# Mutations in a minibinder against DNA polymerase III subunit delta

The target was DNA polymerase III subunit delta from Anaerococcus sp., possibly a single domain of it. The binding site was largely helical, with exposed hydrophobic side chains among acidic and basic ones.

Target sequence: DEIVTAEDVKDQLNEILNLNIFNLTDALSTKDGKRSIEVYETMRKSGEDLFMIYHMIIRQVRNLIGIKSLGSRGFNDSFMQKALGISPFELRKVKGFARNFSLEELFSLHDTLFDMEVRQKSGSFDMDLEIKILIGKIIK

Starting 64-residue binder: MPLPDLDELDSPEFVREARRFLRAFGIDVEDMPARRVGRYAYEFWRFLPPDKREEIYETLLRRA

Predicted structure:
């Protein structure tokens, strides 16, 4: 029998936290409303940094825009990975997700996300509420 | 490309370069409002790997 160390537990927890982050953006990218809400609420109850969640969402929208734009111009996977700063594994996932969105939809989402960042810096702002509203916009 | 302050994202000088940059990325900016052009260029440029930004931009310009 192997002894479970504190480091082993920490490593397992980090994998679970990373899976939750990607589970949320994957669920959003497939427009799975029930799972998106479930994963988000789990992350919120776990004390996840709401600004980190915001950052991961706008990062996904940027990646989707980039894949659709660069792909339409015939750039290969290696260049897209370099330009977007993503792994081959993530690129494959995002290419599949891109079919669920039009560029116009993605531009509108990006506008909303950027306006959230500006408003957060300038006044009273409920990030939890804003993320829930954003989730509703994405999954439609 | 130098990034302005957030309240200057629609300045004519920045938007001119921003349209060039986004066009090289393959984004149709023809009818896009200046404020949107500035926001997209700001976001896309600052997320390019800092040590490779100029190389990536030159490649976009050449191959597109």
């Amino acid at each position: 029998d192997e002894i479970v160390t504190a480091e082993d537990v920490k490593d397992q927890l980090n994998e679970i936290l990373n899976l939750n982050i990607f589970n949320l953006t994957d669920a959003l990218s497939t427009k799975d409303g029930k799972r998106s809400i479930e994963v988000y609420e789990t992350m919120r109850k776990s004390g996840e940094d709401l600004f980190m969640i915001y950052h991961m969402i706008i990062r996904q929208v940027r990646n989707l825009i980039g894949i659709k734009s660069l792909g339409s111009r015939g750039f290969n996977d290696s260049f897209m990975q370099k330009a977007l700063g993503i792994s081959p594994f993530e690129l494959r996932k995002v290419k599949g997700f891109a079919r669920n969105f039009s560029l116009e939809e993605l531009f509108s989402l990006h506008d909303t996300l950027f306006d959230m960042e500006v408003r957060q810096k300038s006044g009273s702002f409920d990030m939890d509420l804003e993320i829930k509203i954003l989730i509703g916009k994405i999954i439609k | 490309m130098p990034l302005p302050d957030l309240d200057e994202l629609d300045s004519p000088e920045f938007v001119r370069e921003a349209r060039r940059f986004l066009r090289a990325f393959g984004i149709d900016v023809e009818d896009m409002p200046a404020r949107r052009v500035g926001r997209y260029a700001y976001e896309f440029w600052r997320f390019l790997p800092p040590d490779k930004r100029e190389e990536i931009y030159e490649t976009l310009l050449r191959r597109a």

All structures and changes in binding were computed, not measured. Each round modified the working design, the best so far, and was compared with it.

## Round 1: I27V/Y40K

Bearing I27V/Y40K, the binder was predicted to bind less strongly. Its loop residue Ile27 and helix 2 residue Tyr40 had both rested on target Phe107, with Tyr40 also touching His110. The variant had no reliable pose, and neither mutation could be blamed alone.

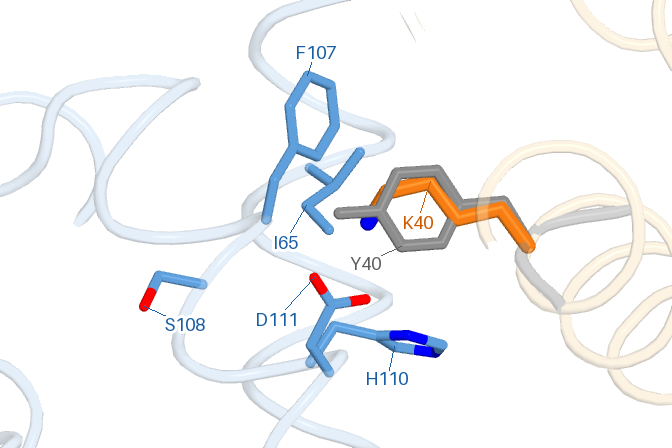
Y40K overlaid on the earlier pose near target Phe107 and His110, with the old side chain gray, the new one orange and target residues blue. The close-ups each come from a single predicted structure, whose polar contacts are dashed; the discussion ignores those that don't recur across predictions.

## Round 2: G26P

With G26P, predicted binding was about as tight as before. The binder's loop glycine had grazed target Ser69 and Arg73, whereas proline packed against Arg73 and Phe75. The pose shifted and contacts were lost elsewhere, possibly offsetting that gain. Gly26 was retained.

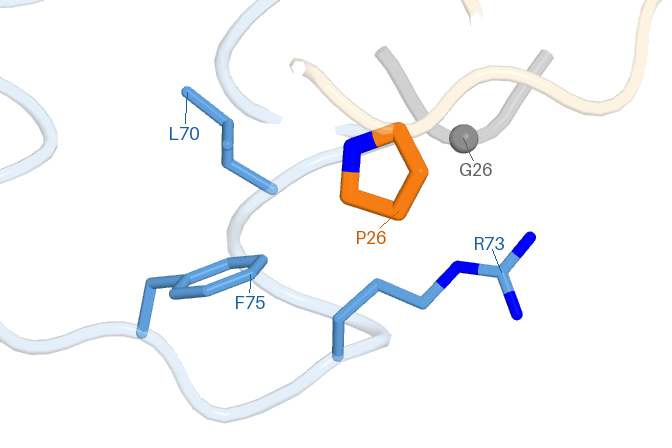
G26P beside target Leu70, Arg73 and Phe75.

## Round 3: F44P/R46Q

The F44P/R46Q variant was a far worse binder in the prediction. In binder helix 2, Phe44 had packed against target Arg62 and Ile65, and Arg46 had paired with Glu117. No dependable pose emerged. Proline may have disrupted the helix, although the simultaneous loss of charge could also have mattered.

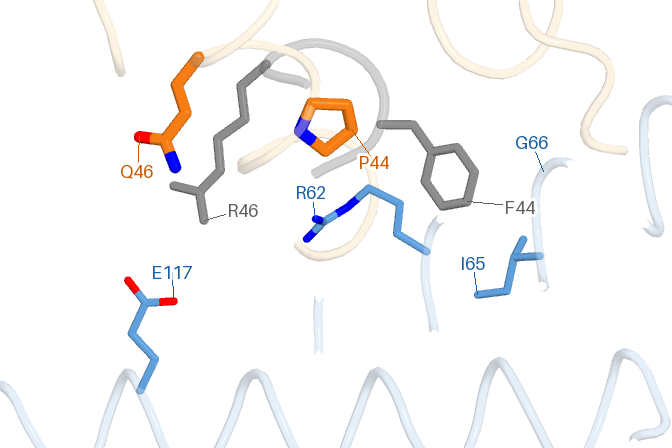
F44P/R46Q near target Arg62, Ile65 and Glu117.

## Round 4: A24W

Once A24W was made, the modelled grip loosened. Ala24, in binder helix 1, had hydrogen-bonded through its backbone to target Arg73. The variant could not be placed confidently, suggesting that tryptophan's bulky rings fitted poorly here.

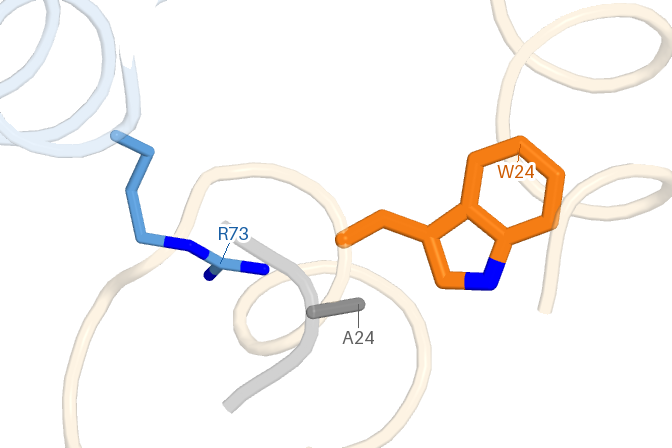
A24W beside target Arg73.

## Round 5: D31E

Bearing D31E, the binder had essentially unchanged predicted strength. Neither acid at this binder loop position made lasting contact with the target, and the mutation was not kept.

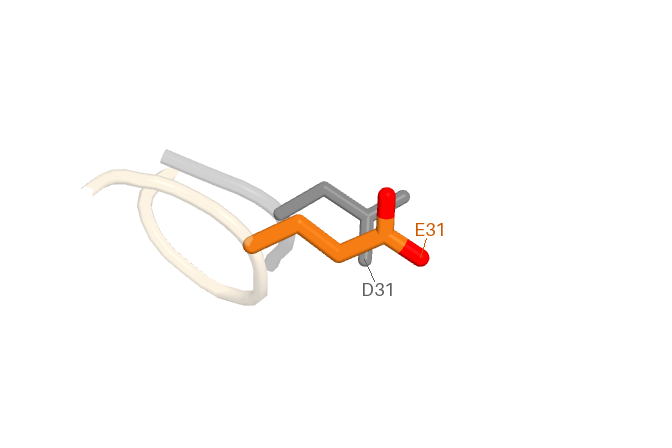
D31E, with no target residue close enough to draw.

## Round 6: R36E/R39Q

With R36E/R39Q, binding was predicted to be looser. These helix 2 arginines of the binder had formed salt bridges with target Asp111 and Asp115, respectively. The variant's pose was uncertain, but replacing positive charges with an acid and an amide probably suited this acidic patch poorly.

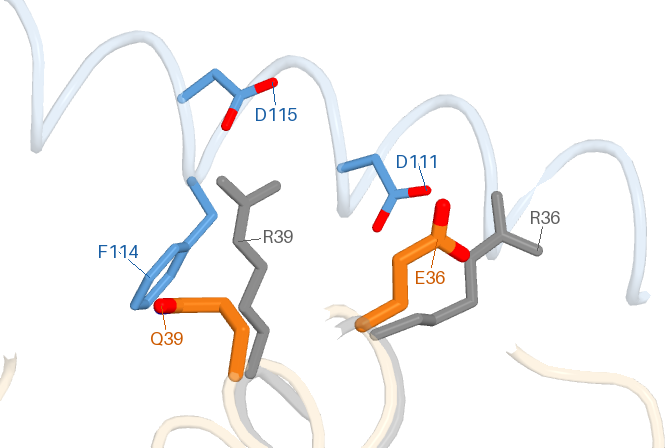
R36E/R39Q overlaid on the earlier pose near target Asp111, Phe114 and Asp115.

## Round 7: F25I/E43F

The F25I/E43F variant was a far better predicted binder and became the working design. In binder helix 1, Phe25 had touched target Leu70, whereas Ile25 met Ala83 in a shifted pose. In helix 2, Glu43 had packed only against target His110, while Phe43 also reached Ile58, Leu113 and Phe114. Removing an acid from this largely hydrophobic patch plausibly helped, but neither mutation was tested alone.

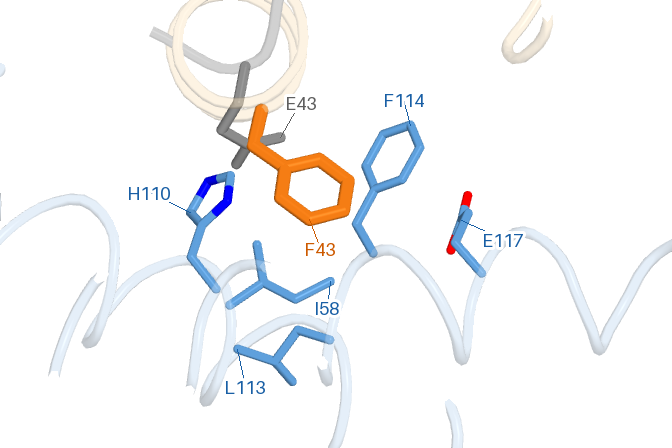
E43F among target Ile58, His110, Leu113 and Phe114.

## Round 8: R36N

Once R36N was made, the computed grip was far looser. Binder Arg36 had by then been pairing with target Glu104 and lying against Phe107. Asparagine kept the Phe107 contact and hydrogen-bonded to Asp111, but the Glu104 salt bridge disappeared, as did the one from binder Arg39 to target Asp115. A short, neutral side chain apparently could not replace arginine's reach and charge.

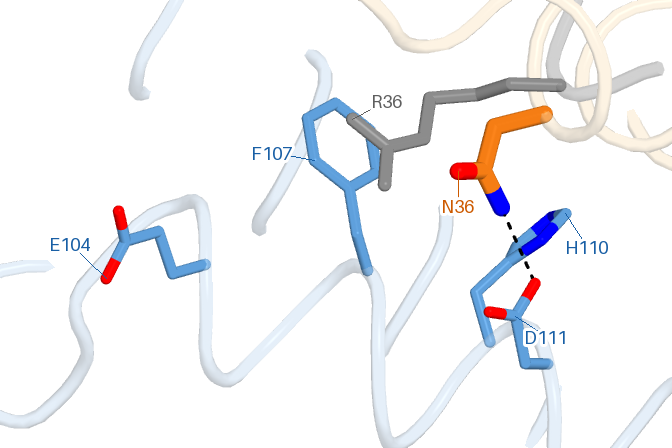
R36N near target Glu104, Phe107 and Asp111.

## Round 9: L6R/Y40D

Bearing L6R/Y40D, the binder was expected to bind far less strongly. Its loop residue Leu6 had covered target Phe114, Val118 and Lys121. Its Tyr40 had packed against target Arg62, Ile65 and His110 and hydrogen-bonded to the backbone of Arg62 and Gly66. No credible pose remained, and either new charge may have spoiled the packing.

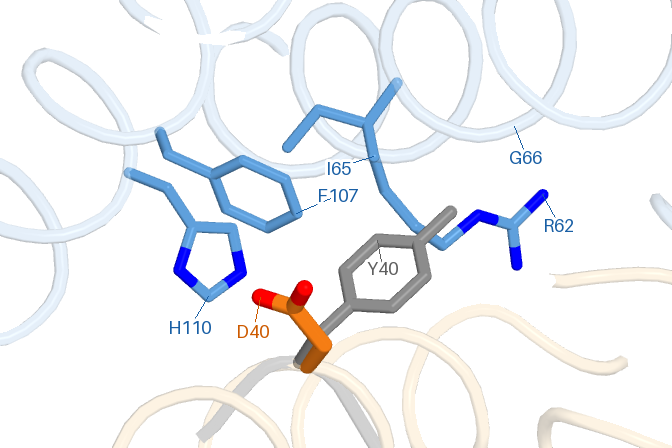
Y40D overlaid on the earlier pose near target Arg62, Ile65, Gly66 and His110.

## Round 10: I27V/E55D

With I27V/E55D, predicted binding was far looser. Binder Ile27 had packed against target Ser69 and Leu70, but the smaller valine only brushed Ser69. At binder position 55, in helix 3, both acids made marginal contact with target Lys82. Lost loop packing was the likelier cause, though I27V was never isolated.

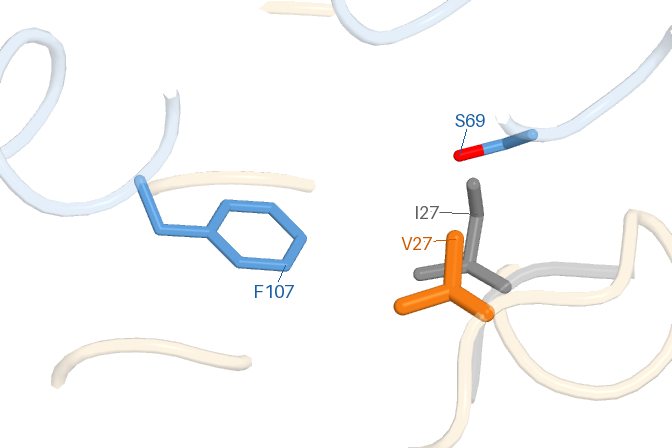
I27V near target Ser69 and Phe107, with the old binder overlaid on the new pose.

## Round 11: F43T

The F43T variant was a better binder in the model and became the working design. At binder position 43, threonine gave up phenylalanine's contacts with target Leu113 and Phe114, kept Ile58 and His110, and added Arg62. It also hydrogen-bonded to His110. A small, uncharged side chain with a hydroxyl thus appeared to fit better than a large ring.

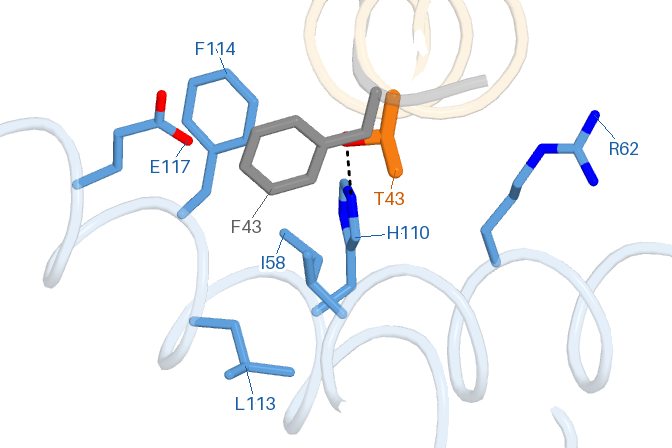
F43T among target Ile58, Arg62, His110 and Phe114.

## Round 12: R46Q/L48K

Once R46Q/L48K was made, the predicted grip weakened. Binder Arg46 had hydrogen-bonded to target His55 and paired with Glu117, whereas glutamine only skimmed the surface. In the following loop, Leu48 had packed against target Leu84, but lysine found no steady partner. The hydrogen bond from binder Thr43 to target His110 also vanished, and any of these losses could have contributed.

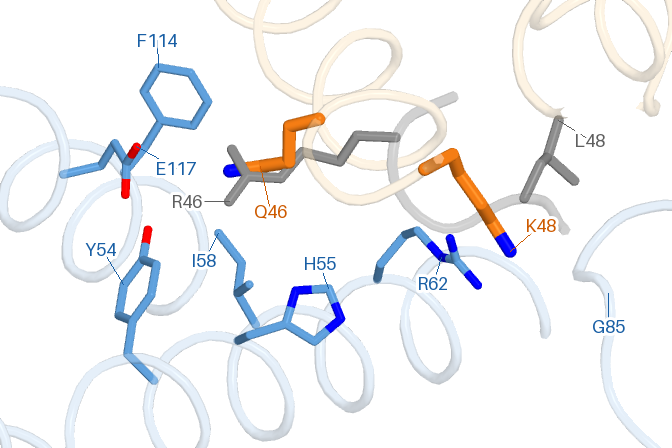
R46Q/L48K near target His55, Ile58, Gly85 and Glu117.

## Round 13: D28E

Bearing D28E, the binder showed about the same computed strength. Its loop residue Asp28 had rested against target Arg73, and the longer glutamate made only glancing contact, suggesting that this packing mattered little. Asp28 stayed.

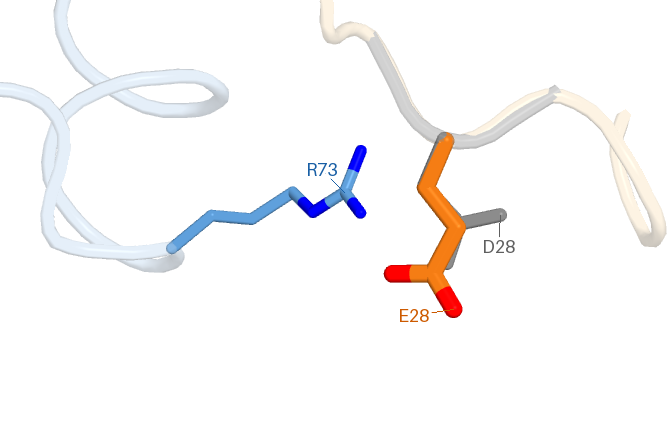
D28E beside target Arg73.

## Round 14: L9W/R39S

With L9W/R39S, binding was predicted to match the working design, so neither mutation was kept. Binder loop position 9 and helix position 39 both still packed against target Phe114. Serine lost arginine's salt bridges to target Asp111 and Asp115, but binder Arg36 picked up Asp111. That new pairing, or the larger tryptophan, may have compensated.

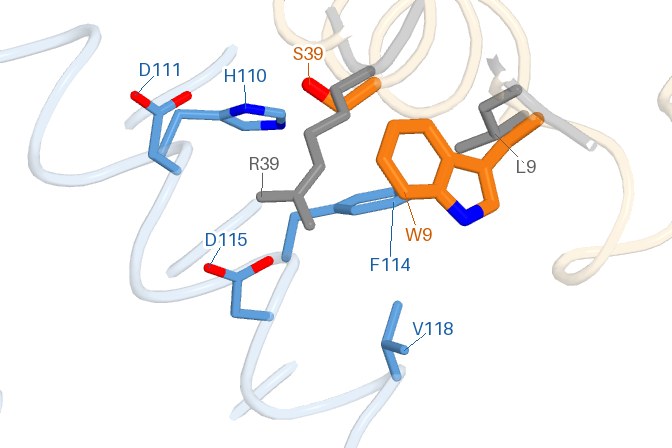
L9W/R39S near target Asp111, Phe114 and Asp115.

## Round 15: T59E

The T59E variant was a better predicted binder and became the working design. Thr59, in binder helix 3, had lacked steady target contact. Glutamate packed against target Phe79 and formed a salt bridge with Lys82, so its length and charge probably both helped. Binder Ile25 also gained packing and a backbone hydrogen bond with target Leu70.

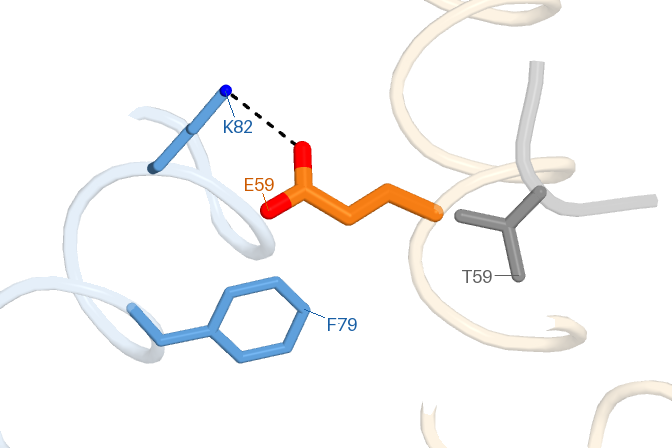
T59E near target Phe79 and Lys82, with the old binder overlaid on the new pose.

## Round 16: I56V

Once I56V was made, the modelled grip was about as tight as before. In binder helix 3, the smaller valine preserved isoleucine's packing against target Lys82 and Ala83. Ile56 was retained.

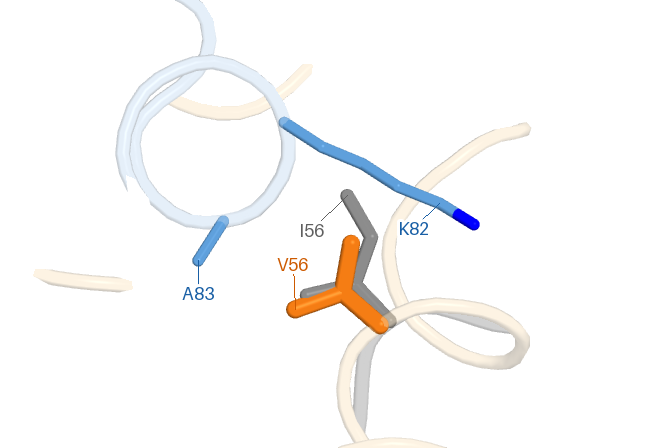
I56V beside target Lys82 and Ala83.

## Round 17: E17D

Bearing E17D, the binder was expected to bind with similar strength. This helix 1 position had no persistent target contact with either acid, and the mutation was dropped.

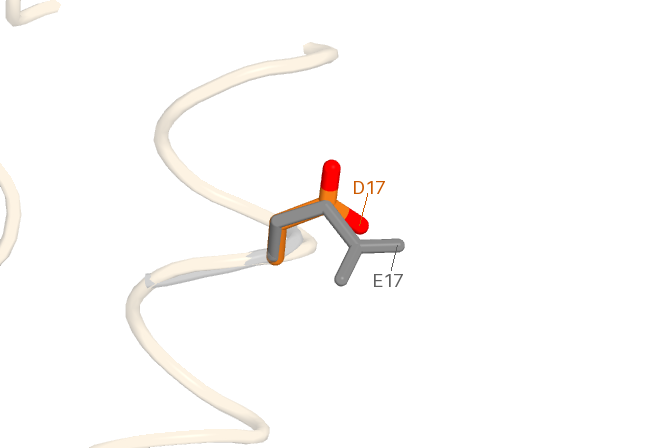
E17D, with no target residue within drawing range.

## Round 18: A24L/Y40R

With A24L/Y40R, predicted binding was about the same, and the working design stood. Binder Leu24 kept the backbone hydrogen bond to target Arg73. Binder Arg40 lost tyrosine's contacts with target Arg62, Ile65 and Gly66, but still packed against Phe107 and His110, hydrogen-bonded to both and paired with Asp111. These interactions may have balanced the loss.

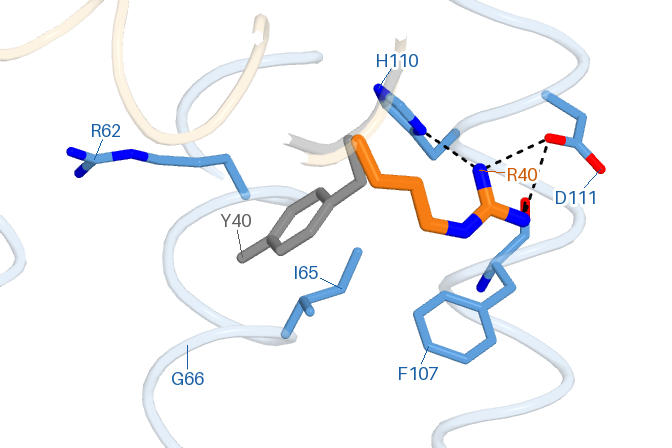
Y40R among target Arg62, Ile65, Phe107, His110 and Asp111.

## The final design

The best design came from round 15 and differed from the start by F25I/E43T/T59E. It was predicted to bind far better, with a confidently modelled interface.

Final sequence: MPLPDLDELDSPEFVREARRFLRAIGIDVEDMPARRVGRYAYTFWRFLPPDKREEIYEELLRRA

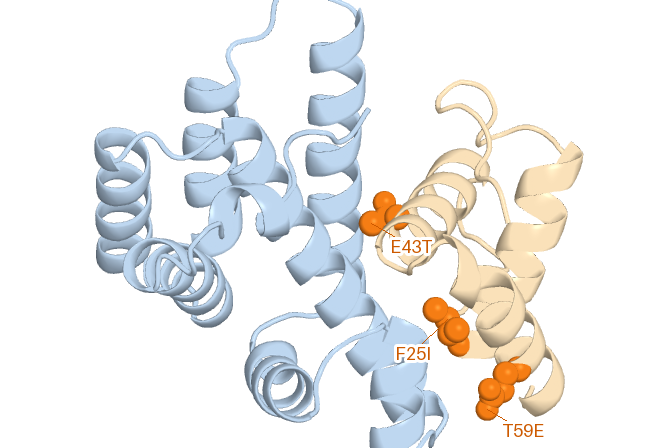
The final complex, with the target pale blue, the binder pale orange and side chains that differ from the start as orange spheres.

## What the target wants from a binder

The predictions favored a binder whose helix 2 carried the center of the interface. Position 36 needed a long, positive side chain facing target Glu104 and Asp111. At position 43, threonine was preferred to phenylalanine beside target Ile58 and His110. Binder Tyr40, Phe44 and Phe47 packed around target Arg62, and binder Arg46 paired with target Glu117. Arginine at 40 and serine at 39 were tolerated, each alongside another mutation.

Around this center, the models favored hydrophobic binder residues at 6 and 9 against target Phe114, at 25 and 27 against Leu70 and Phe107, respectively, and at 48 against Leu84. Glutamate at binder position 59 suited target Phe79 and Lys82. Conservative changes at binder positions 17, 28, 31 and 56 made little difference.

The clearest mutations to avoid were tryptophan at 24 and asparagine at 36. The predictions also disfavored arginine at 6, valine at 27, glutamate at 36, lysine or aspartate at 40, proline at 44, glutamine at 46 and lysine at 48, although these were tested only in pairs.